# Nanobody design review: ferredoxin-thioredoxin reductase

The target, the catalytic chain of ferredoxin-thioredoxin reductase: MTSENQNKKLEAMKNFAEQYAKRTDTYFCSEPSVTAVVIQGLAQHKEELGAPLCPCRYYEDKEAEVKNTFWNCPCVPMRERKECHCMLFITPDNEFAGEKQEISWEDLQGVK

The starting nanobody: QVQLQESGGGLVQAGGSLRLSCAVSGSISLIYNMDWYRQAPGKQRELVASLDFFGKTDYADSVKGRFTITRDNAKNTVYLQMNSLKPEDTAVYYCHARAISRSGGFSRADYWGQGTQVTVSS

Structure prediction before any mutation:
Amino acid sequence: MTSENQNKKLEAMKNFAEQYAKRTDTYFCSEPSVTAVVIQGLAQHKEELGAPLCPCRYYEDKEAEVKNTFWNCPCVPMRERKECHCMLFITPDNEFAGEKQEISWEDLQGVK
Amino acid sequence: QVQLQESGGGLVQAGGSLRLSCAVSGSISLIYNMDWYRQAPGKQRELVASLDFFGKTDYADSVKGRFTITRDNAKNTVYLQMNSLKPEDTAVYYCHARAISRSGGFSRADYWGQGTQVTVSS
């Protein structure tokens, strides 16, 4: 039950990330482990907080930040300026941008 | 392992200046941001200055105009320039980074230095 529930949330965040990258003409990191860690963090926050709060920032009060919505993925900086603080959605002129907008299930699950 | 090493703390008279440094070393995949926190005896740890990946800074109201955070990307080092120091600034200052480590199968974590003492005498 718990493992199946986690996989469903992980799959939902994977599908969201792939669709959003294609829609915004952004790319995943050239190092797939960065993409995997971030998608796992989004799934964890979705599970724990009910929203995909950005996993790449330190928060004093995560529940307040979820209510504020500013850092809920896709966060305001990403929607307005394509500035993803996780390096999940990367513009092609950025040195960290890879060539892919998809991540294999194997790569996604190979991160601790 | 990712390690943060603070330096530059010490004793200084009120009105004086100090520059703290924090060097990040180890098997690092990506550093998202680097910050300075401080904790005075008997008080909660507080954010002093933050520098995000895109170069944007944020400061606690109590230090605005006096403290400046900067970063040397080539050295993976962040600095805190502290001017016009007051006795109220006396604290242990901690460097913090949120990063992805390459060691141990790539993990995202918060990393903290051991702290450096800053003491401002009147």

The site combined helical residues of the target, including Ser33, Val34, Val37 and Arg81, with loops carrying Glu31, Pro55 to Tyr58, Glu60, Glu83 to Met87, and Phe96.

All structures and outcomes were computed rather than measured, so every effect on binding is a prediction. Numbering is sequential along each chain, not an antibody scheme, and residues below are the nanobody's unless marked as the target's. Each variant was made from the best design so far, called the parent.

## Serine 29 to glutamate, aspartate 52 to glutamate

Ser29 in CDR1 and Asp52 in CDR2 had no assignable contacts, because the starting design could not be placed reliably on the target. The two glutamates gave a worse predicted binder.

The variant could not be placed either, so no contacts explained the decline.

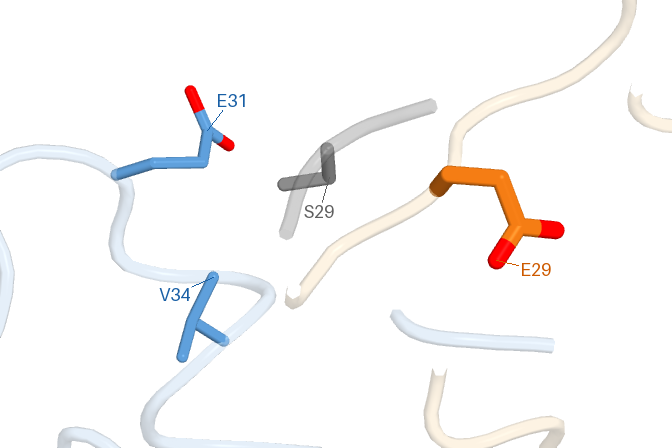
Serine 29 to glutamate near target Glu31 and Val34, with the old side chain gray, the new one orange and target residues blue. Throughout, dashed lines are the polar contacts of just the one model drawn; some don't hold up in repeat predictions, and the text doesn't count them.

## Phenylalanine 106 to tyrosine, arginine 108 to glutamine

The change affected two CDR3 residues with no defined partners. The predicted hold on the target became far tighter, and this variant became the parent.

A definite pose emerged. Tyr106 hydrogen-bonded to target Glu31 and packed against it and target Ser33, while Gln108 lay against target Val37 and Cys56. The added hydroxyl may have supplied an anchor, and a neutral side chain probably suited that nonpolar patch better than arginine, but neither replacement was tested alone.

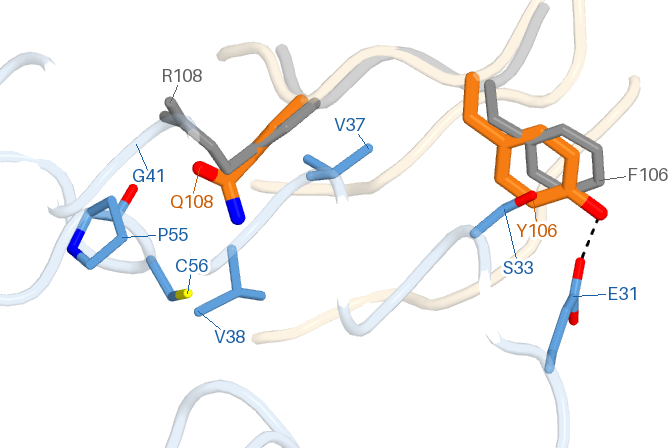
Phenylalanine 106 to tyrosine and arginine 108 to glutamine, with target Glu31, Ser33, Val37 and Cys56.

## Tyrosine 106 to methionine, glutamine 108 to arginine

Tyr106 had contacted target Glu31 and Ser33, and Gln108 target Val37 and Cys56. For this variant, predicted binding strength shrank sharply.

The pose became uncertain again, plausibly because the hydroxyl was gone and a charge had returned beside nonpolar surface.

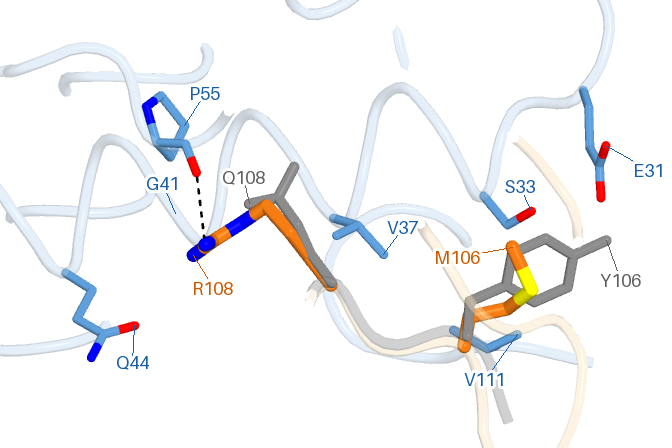
Tyrosine 106 to methionine and glutamine 108 to arginine, with target Glu31, Ser33 and Val37.

## Asparagine 33 to tryptophan, tyrosine 106 to histidine

Asn33 in CDR1 had only grazed target Cys56, while Tyr106 had bonded to target Glu31. Compared with the parent, the variant was predicted to bind far more weakly.

Trp33 reached target Arg57, Trp71 and His85, but neighboring Tyr32 lost its packing on target His85 and its hydrogen bond to the backbone of target Cys86. His106 kept only target Ser33. The bulky indole may have gained its contacts at the expense of better ones.

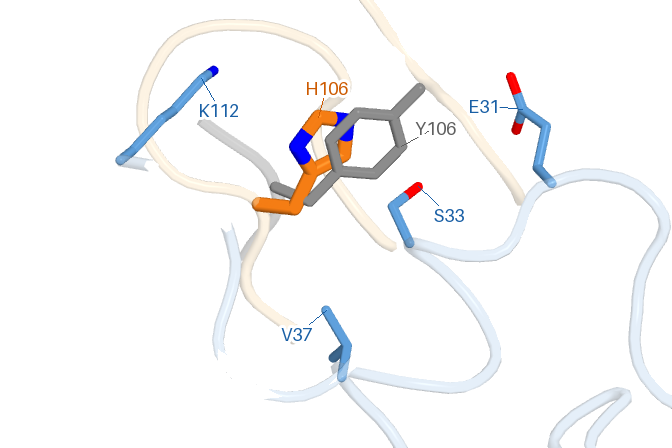
Tyrosine 106 to histidine, with target Glu31, Ser33 and Val37.

## Tyrosine 32 to tryptophan, phenylalanine 54 to tyrosine, aspartate 110 to tryptophan

Tyr32 had nestled against target Cys56, His85 and Cys86. Phe54 in CDR2 had covered target Glu83, Cys84, His85 and Met87, and Asp110 in CDR3 had touched target Tyr58. Enlarging all three gave a far worse predicted binder.

No dependable pose remained, suggesting that at least one position lacked room for the extra bulk.

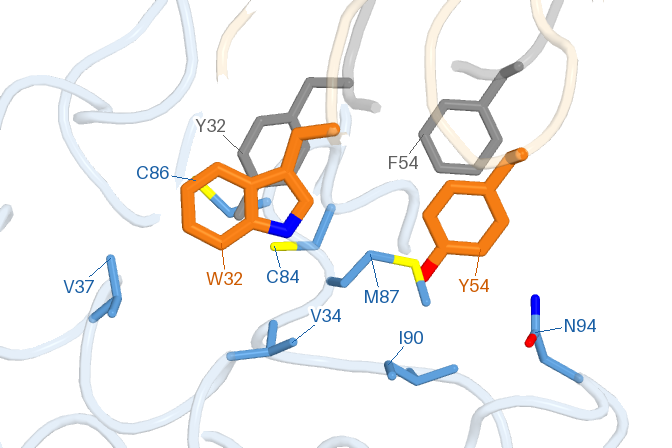
Tyrosine 32 to tryptophan and phenylalanine 54 to tyrosine, with target Cys84, Cys86 and Met87.

## Tyrosine 32 to asparagine, phenylalanine 53 to histidine, tyrosine 106 to phenylalanine

The tyrosines had hydrogen-bonded to target Cys86 and Glu31 respectively, and Phe53 in CDR2 had rested on target Met87 and Phe96. With this change, the modelled hold was far looser.

The variant had no settled placement. Removing two bonding hydroxyls and making a hydrophobic contact more polar could each have contributed.

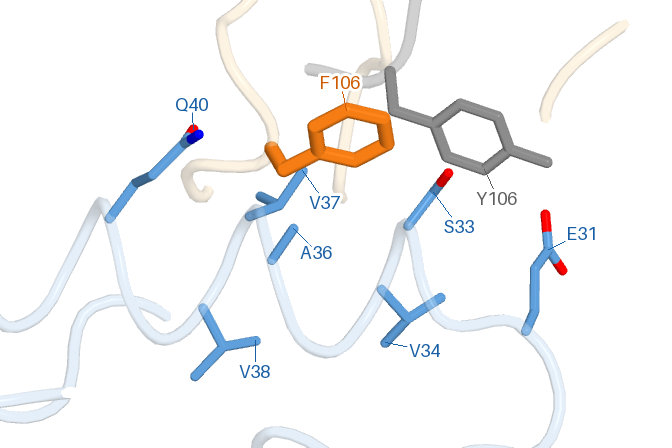
Tyrosine 106 to phenylalanine, laid onto the parent's pose, with target Glu31, Ser33 and Val37.

## Serine 29 to leucine, tyrosine 32 to arginine, glutamine 108 to leucine

Ser29 had hydrogen-bonded to target Glu31, Tyr32 had bridged target Cys56, His85 and Cys86, and Gln108 had met target Val37 and Cys56. This variant's computed binding strength fell steeply.

Its contacts could not be assigned. Leucine cannot make serine's hydrogen bond, and arginine is a poor copy of a packed ring, so either might have masked any effect of Leu108.

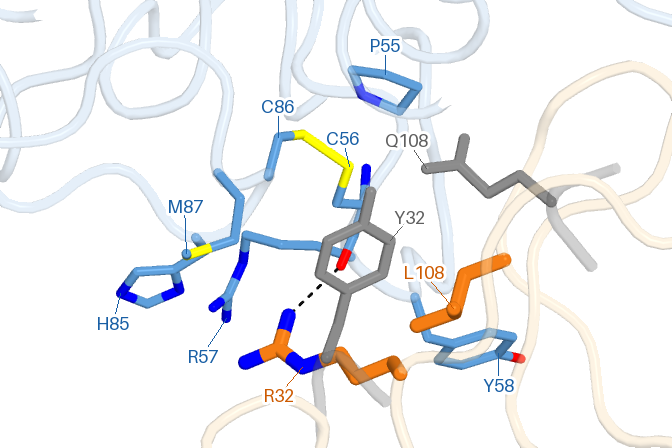
Tyrosine 32 to arginine and glutamine 108 to leucine, with target Pro55, Cys56, His85 and Cys86.

## Tyrosine 106 to serine, aspartate 110 to methionine

Tyr106 had engaged target Glu31 and Ser33, and Asp110 target Tyr58. Against the parent, the variant was expected to bind much more weakly.

No trustworthy pose was found. Serine retains a hydroxyl but is probably too short to stand in for tyrosine, and the part played by Met110 was unresolved.

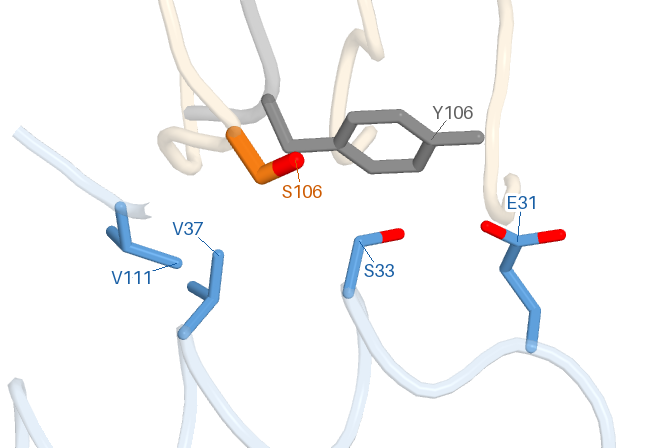
Tyrosine 106 to serine, with target Glu31, Ser33 and Val37.

## Phenylalanine 53 to tryptophan, phenylalanine 54 to leucine

Phe53 had leaned on target Met87 and Phe96, and Phe54 on target Glu83 to His85 and Met87. The pair of replacements made a worse predicted binder.

Trp53 kept the old partners and added hydrogen bonds to the backbone of target Cys84 and His85, but Leu54 touched only target Glu83. Lys56 gained a salt bridge to that glutamate, while Ser29, Leu30 and Tyr32 lost contacts with target Glu31, Phe96 and His85 respectively. The new bonds apparently did not repay those losses.

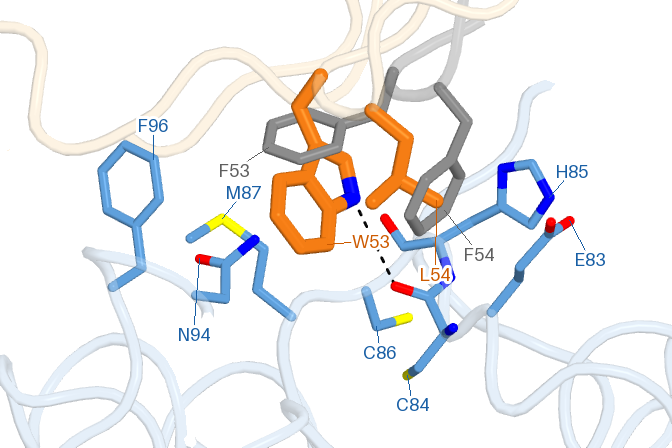
Phenylalanine 53 to tryptophan and phenylalanine 54 to leucine, with target Glu83 to Met87 and Phe96.

## Arginine 98 to asparagine, tyrosine 106 to phenylalanine

Arg98 in CDR3 had hydrogen-bonded to the backbone of target Pro55 and lain along target Cys56 and Arg57. Tyr106 had bonded to target Glu31. The change left the predicted grip far looser.

The pose was undefined. Asparagine lacks arginine's reach and phenylalanine lacks the hydroxyl, so two anchors were probably lost together.

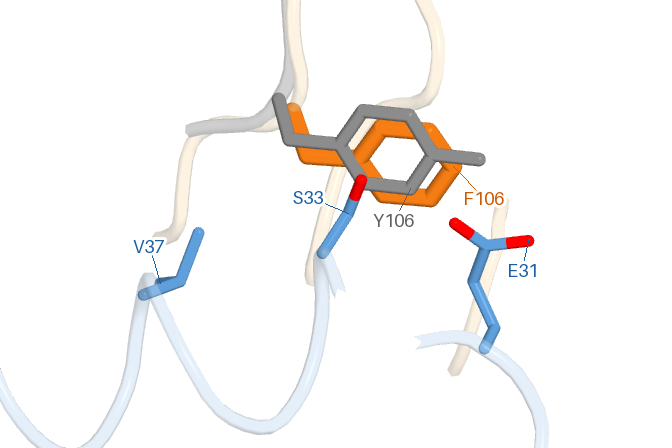
Tyrosine 106 to phenylalanine, with target Glu31, Ser33 and Val37.

## Serine 29 to leucine, phenylalanine 53 to leucine, glutamine 108 to glycine

Ser29 had bonded to target Glu31, Phe53 had touched target Met87 and Phe96, and Gln108 target Val37 and Cys56. For this variant, modelled binding strength dropped greatly.

It could not be positioned reliably. Glycine removes side-chain packing and makes a loop more flexible, which may have compounded the loss of the serine hydroxyl.

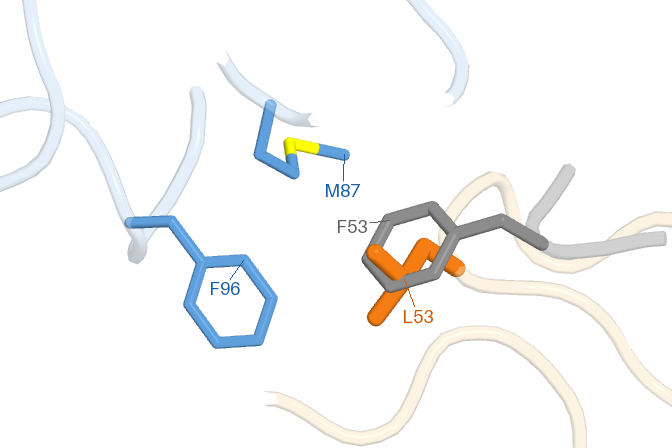
Phenylalanine 53 to leucine, with target Met87 and Phe96.

## Phenylalanine 53 to tyrosine, glutamine 108 to valine

Phe53 had sat against target Met87 and Phe96, and Gln108 against target Val37 and Cys56. Relative to the parent, the variant was predicted to bind more weakly.

Tyr53 kept both partners, but Val108 reached only target Val37. Framework residues Tyr37 and Arg45 lost target Tyr58, and Tyr106 no longer packed against target Glu31. Short, branched valine may have fitted less well, though the hydroxyl of Tyr53 could also have shifted the interface.

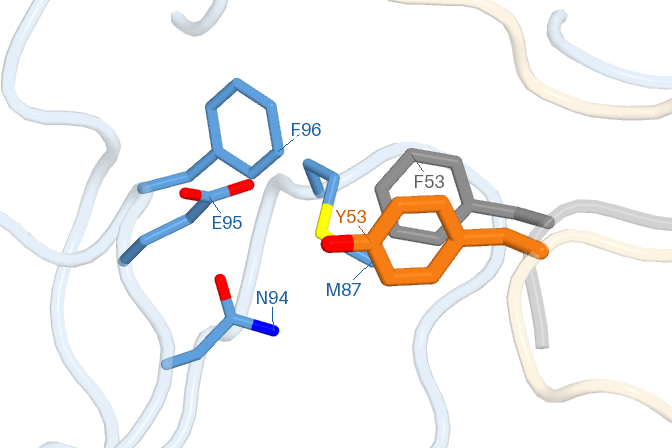
Phenylalanine 53 to tyrosine, with target Met87 and Phe96.

## Arginine 102 to serine, tyrosine 106 to methionine

Both CDR3 residues had held target Glu31, Arg102 by a salt bridge and Tyr106 by a hydrogen bond. Replacing them produced a worse predicted binder.

Ser102 made no lasting contact, Met106 touched only target Ser33, and Ser29 also lost its bond to target Glu31. Releasing that carboxylate was the likely cost. A pose survived here with Met106, hinting that Arg108 had contributed to the larger loss in the earlier Met106 variant.

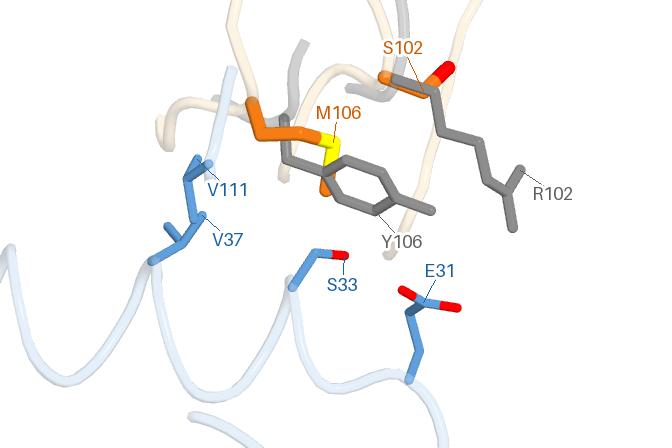
Arginine 102 to serine and tyrosine 106 to methionine, with target Glu31 and Ser33.

## Arginine 102 to lysine, tyrosine 106 to tryptophan

This change altered the same two partners of target Glu31. The computed hold was far looser.

No clear binding mode remained. Keeping a positive charge and an aromatic ring was not enough, perhaps because the carboxylate needed a particular hydrogen-bond geometry or the indole was too large.

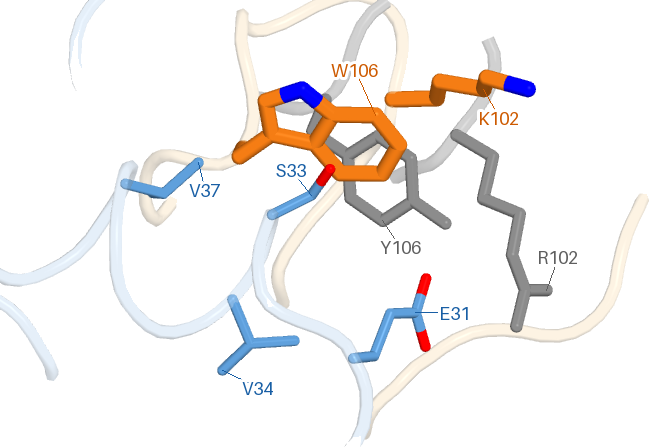
Arginine 102 to lysine and tyrosine 106 to tryptophan, laid onto the parent's pose, with target Glu31 and Ser33.

## Arginine 98 to tryptophan, aspartate 110 to leucine

Arg98 had run along target Pro55 to Arg57, and Asp110 had adjoined target Tyr58. This variant's expected binding strength shrank markedly.

Its placement was uncertain. A rigid indole probably could not reproduce arginine's bond to the backbone, although Leu110 may have shared responsibility.

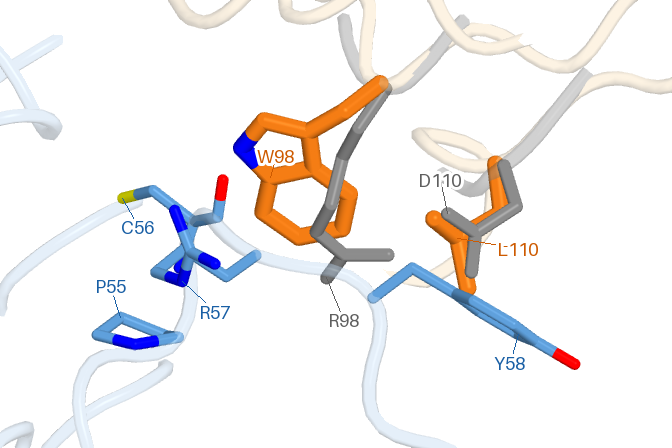
Arginine 98 to tryptophan and aspartate 110 to leucine, laid onto the parent's pose, with target Pro55 to Tyr58.

## Phenylalanine 53 to leucine, lysine 56 to arginine, glutamine 108 to leucine

Phe53 had contacted target Met87 and Phe96, Lys56 in CDR2 had lacked a steady partner, and Gln108 had touched target Val37 and Cys56. Versus the parent, the variant was predicted to bind far more tightly, and it became the new parent.

Leu53 kept only target Met87. Arg56 formed a salt bridge with target Glu83, despite lying near the like charge of target Arg81, and Leu108 packed against target Val37, Pro55 and Cys56. The ion pair and fuller hydrophobic coverage were plausible gains, but their shares could not be separated. Both leucines had appeared in much weaker predicted binders, showing that a poor combination does not rule out each of its members.

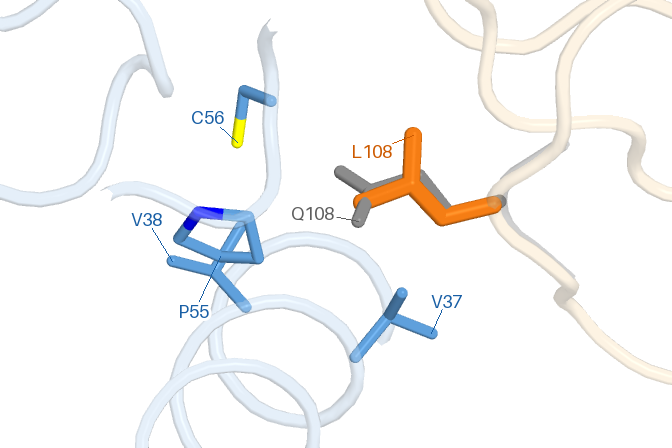
Glutamine 108 to leucine, with target Val37, Val38, Pro55 and Cys56.

## Asparagine 33 to leucine, arginine 98 to histidine, arginine 102 to tyrosine

In the new parent, Asn33 had brushed target Arg57, Arg98 had bonded to the backbone of target Pro55 and Arg57, and Arg102 had paired with target Glu31. The three replacements yielded a far worse predicted binder.

No reliable pose remained, probably because histidine lacked the reach of one arginine and tyrosine the charge of the other.

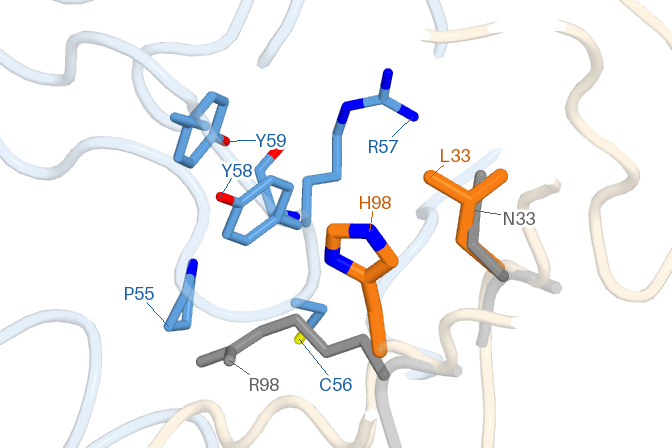
Asparagine 33 to leucine and arginine 98 to histidine, laid onto the parent's pose, with target Pro55 to Tyr59.

## Tyrosine 32 to leucine, histidine 96 to tyrosine, arginine 98 to glutamate

Tyr32 had engaged target Cys56, His85 and Cys86, His96 in CDR3 target Tyr58, and Arg98 target Pro55 to Arg57. After the change, the modelled hold was much looser.

The interface could not be defined. Neither the leucine nor the glutamate side chain can donate a hydrogen bond, so both backbone anchors were presumably lost.

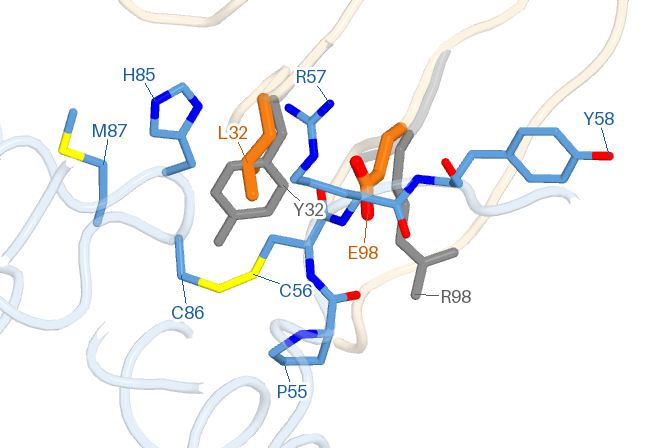
Tyrosine 32 to leucine and arginine 98 to glutamate, laid onto the parent's pose, with target Pro55, Cys56, Arg57, His85 and Cys86.

## Leucine 30 to tryptophan, asparagine 33 to glutamate

Leu30 in CDR1 had packed against target Met87 and Phe96, and Asn33 had skimmed target Arg57. For this variant, predicted binding strength fell sharply.

Trp30 kept the same partners, and Glu33 made only glancing contact with target Cys56 to Tyr58. However, Ser29, Arg102 and Tyr106 all lost their bonds to target Glu31. The added bulk or charge may have displaced the loops that held it.

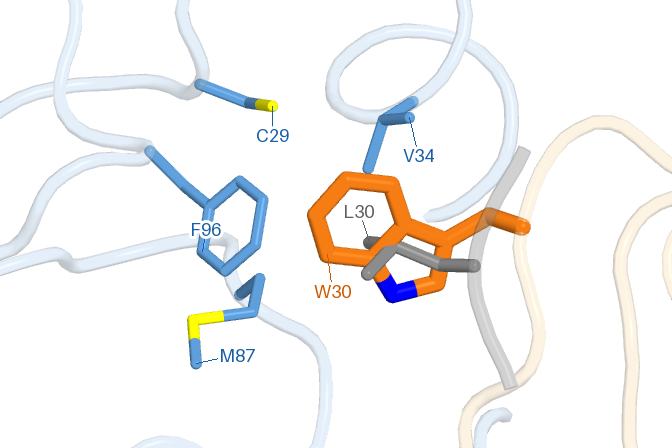
Leucine 30 to tryptophan, with target Cys29, Val34, Met87 and Phe96.

## The resulting design

The best design overall: QVQLQESGGGLVQAGGSLRLSCAVSGSISLIYNMDWYRQAPGKQRELVASLDLFGRTDYADSVKGRFTITRDNAKNTVYLQMNSLKPEDTAVYYCHARAISRSGGYSLADYWGQGTQVTVSS

It carried phenylalanine 53 to leucine, lysine 56 to arginine, phenylalanine 106 to tyrosine and arginine 108 to leucine. It had a confidently modelled interface and was predicted to bind far better than the starting nanobody.

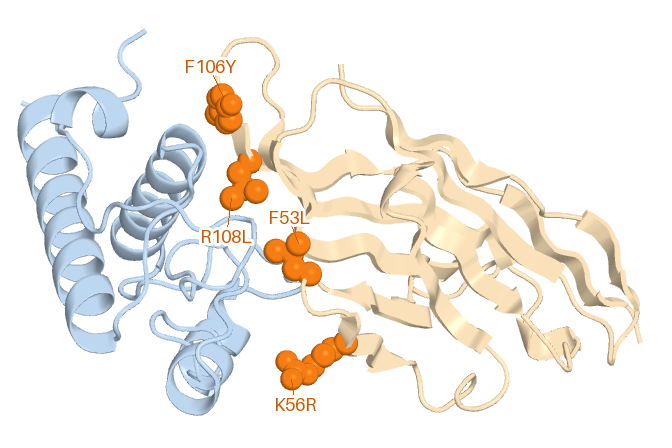
The final complex, with the target pale blue, the nanobody pale orange and side chains that differ from the start as orange spheres.

## What this target wants from a binder

Every variant combined replacements, so preferences at single positions remain inferences. The predictions favored surrounding target Glu31 with hydrogen-bond donors and a positive charge, supplied by Ser29, Arg102 and Tyr106. They also favored two anchors on the target's backbone, Tyr32 at target Cys86 and the long Arg98 at target Pro55 and Arg57.

The favored packing placed an uncharged side chain, leucine in the best design, at position 108 against target Val37, Pro55 and Cys56. Leu30 and Leu53 met target Met87, and the ring of Phe54 covered target Glu83 to His85, with Arg56 pairing with that glutamate. Target Tyr58 was enclosed by His96, Asp110 and the framework's Tyr37, Arg45 and Trp112. Those framework residues went untested, as did Ile100 against target Val34 and Val37.

The predictions disfavored every variant that replaced Tyr32, Arg98, Arg102 or Tyr106, restored Arg108, or introduced a tryptophan. They argued for avoiding extra bulk that buys local contacts while disturbing the bonds to target Glu31 or the target's backbone.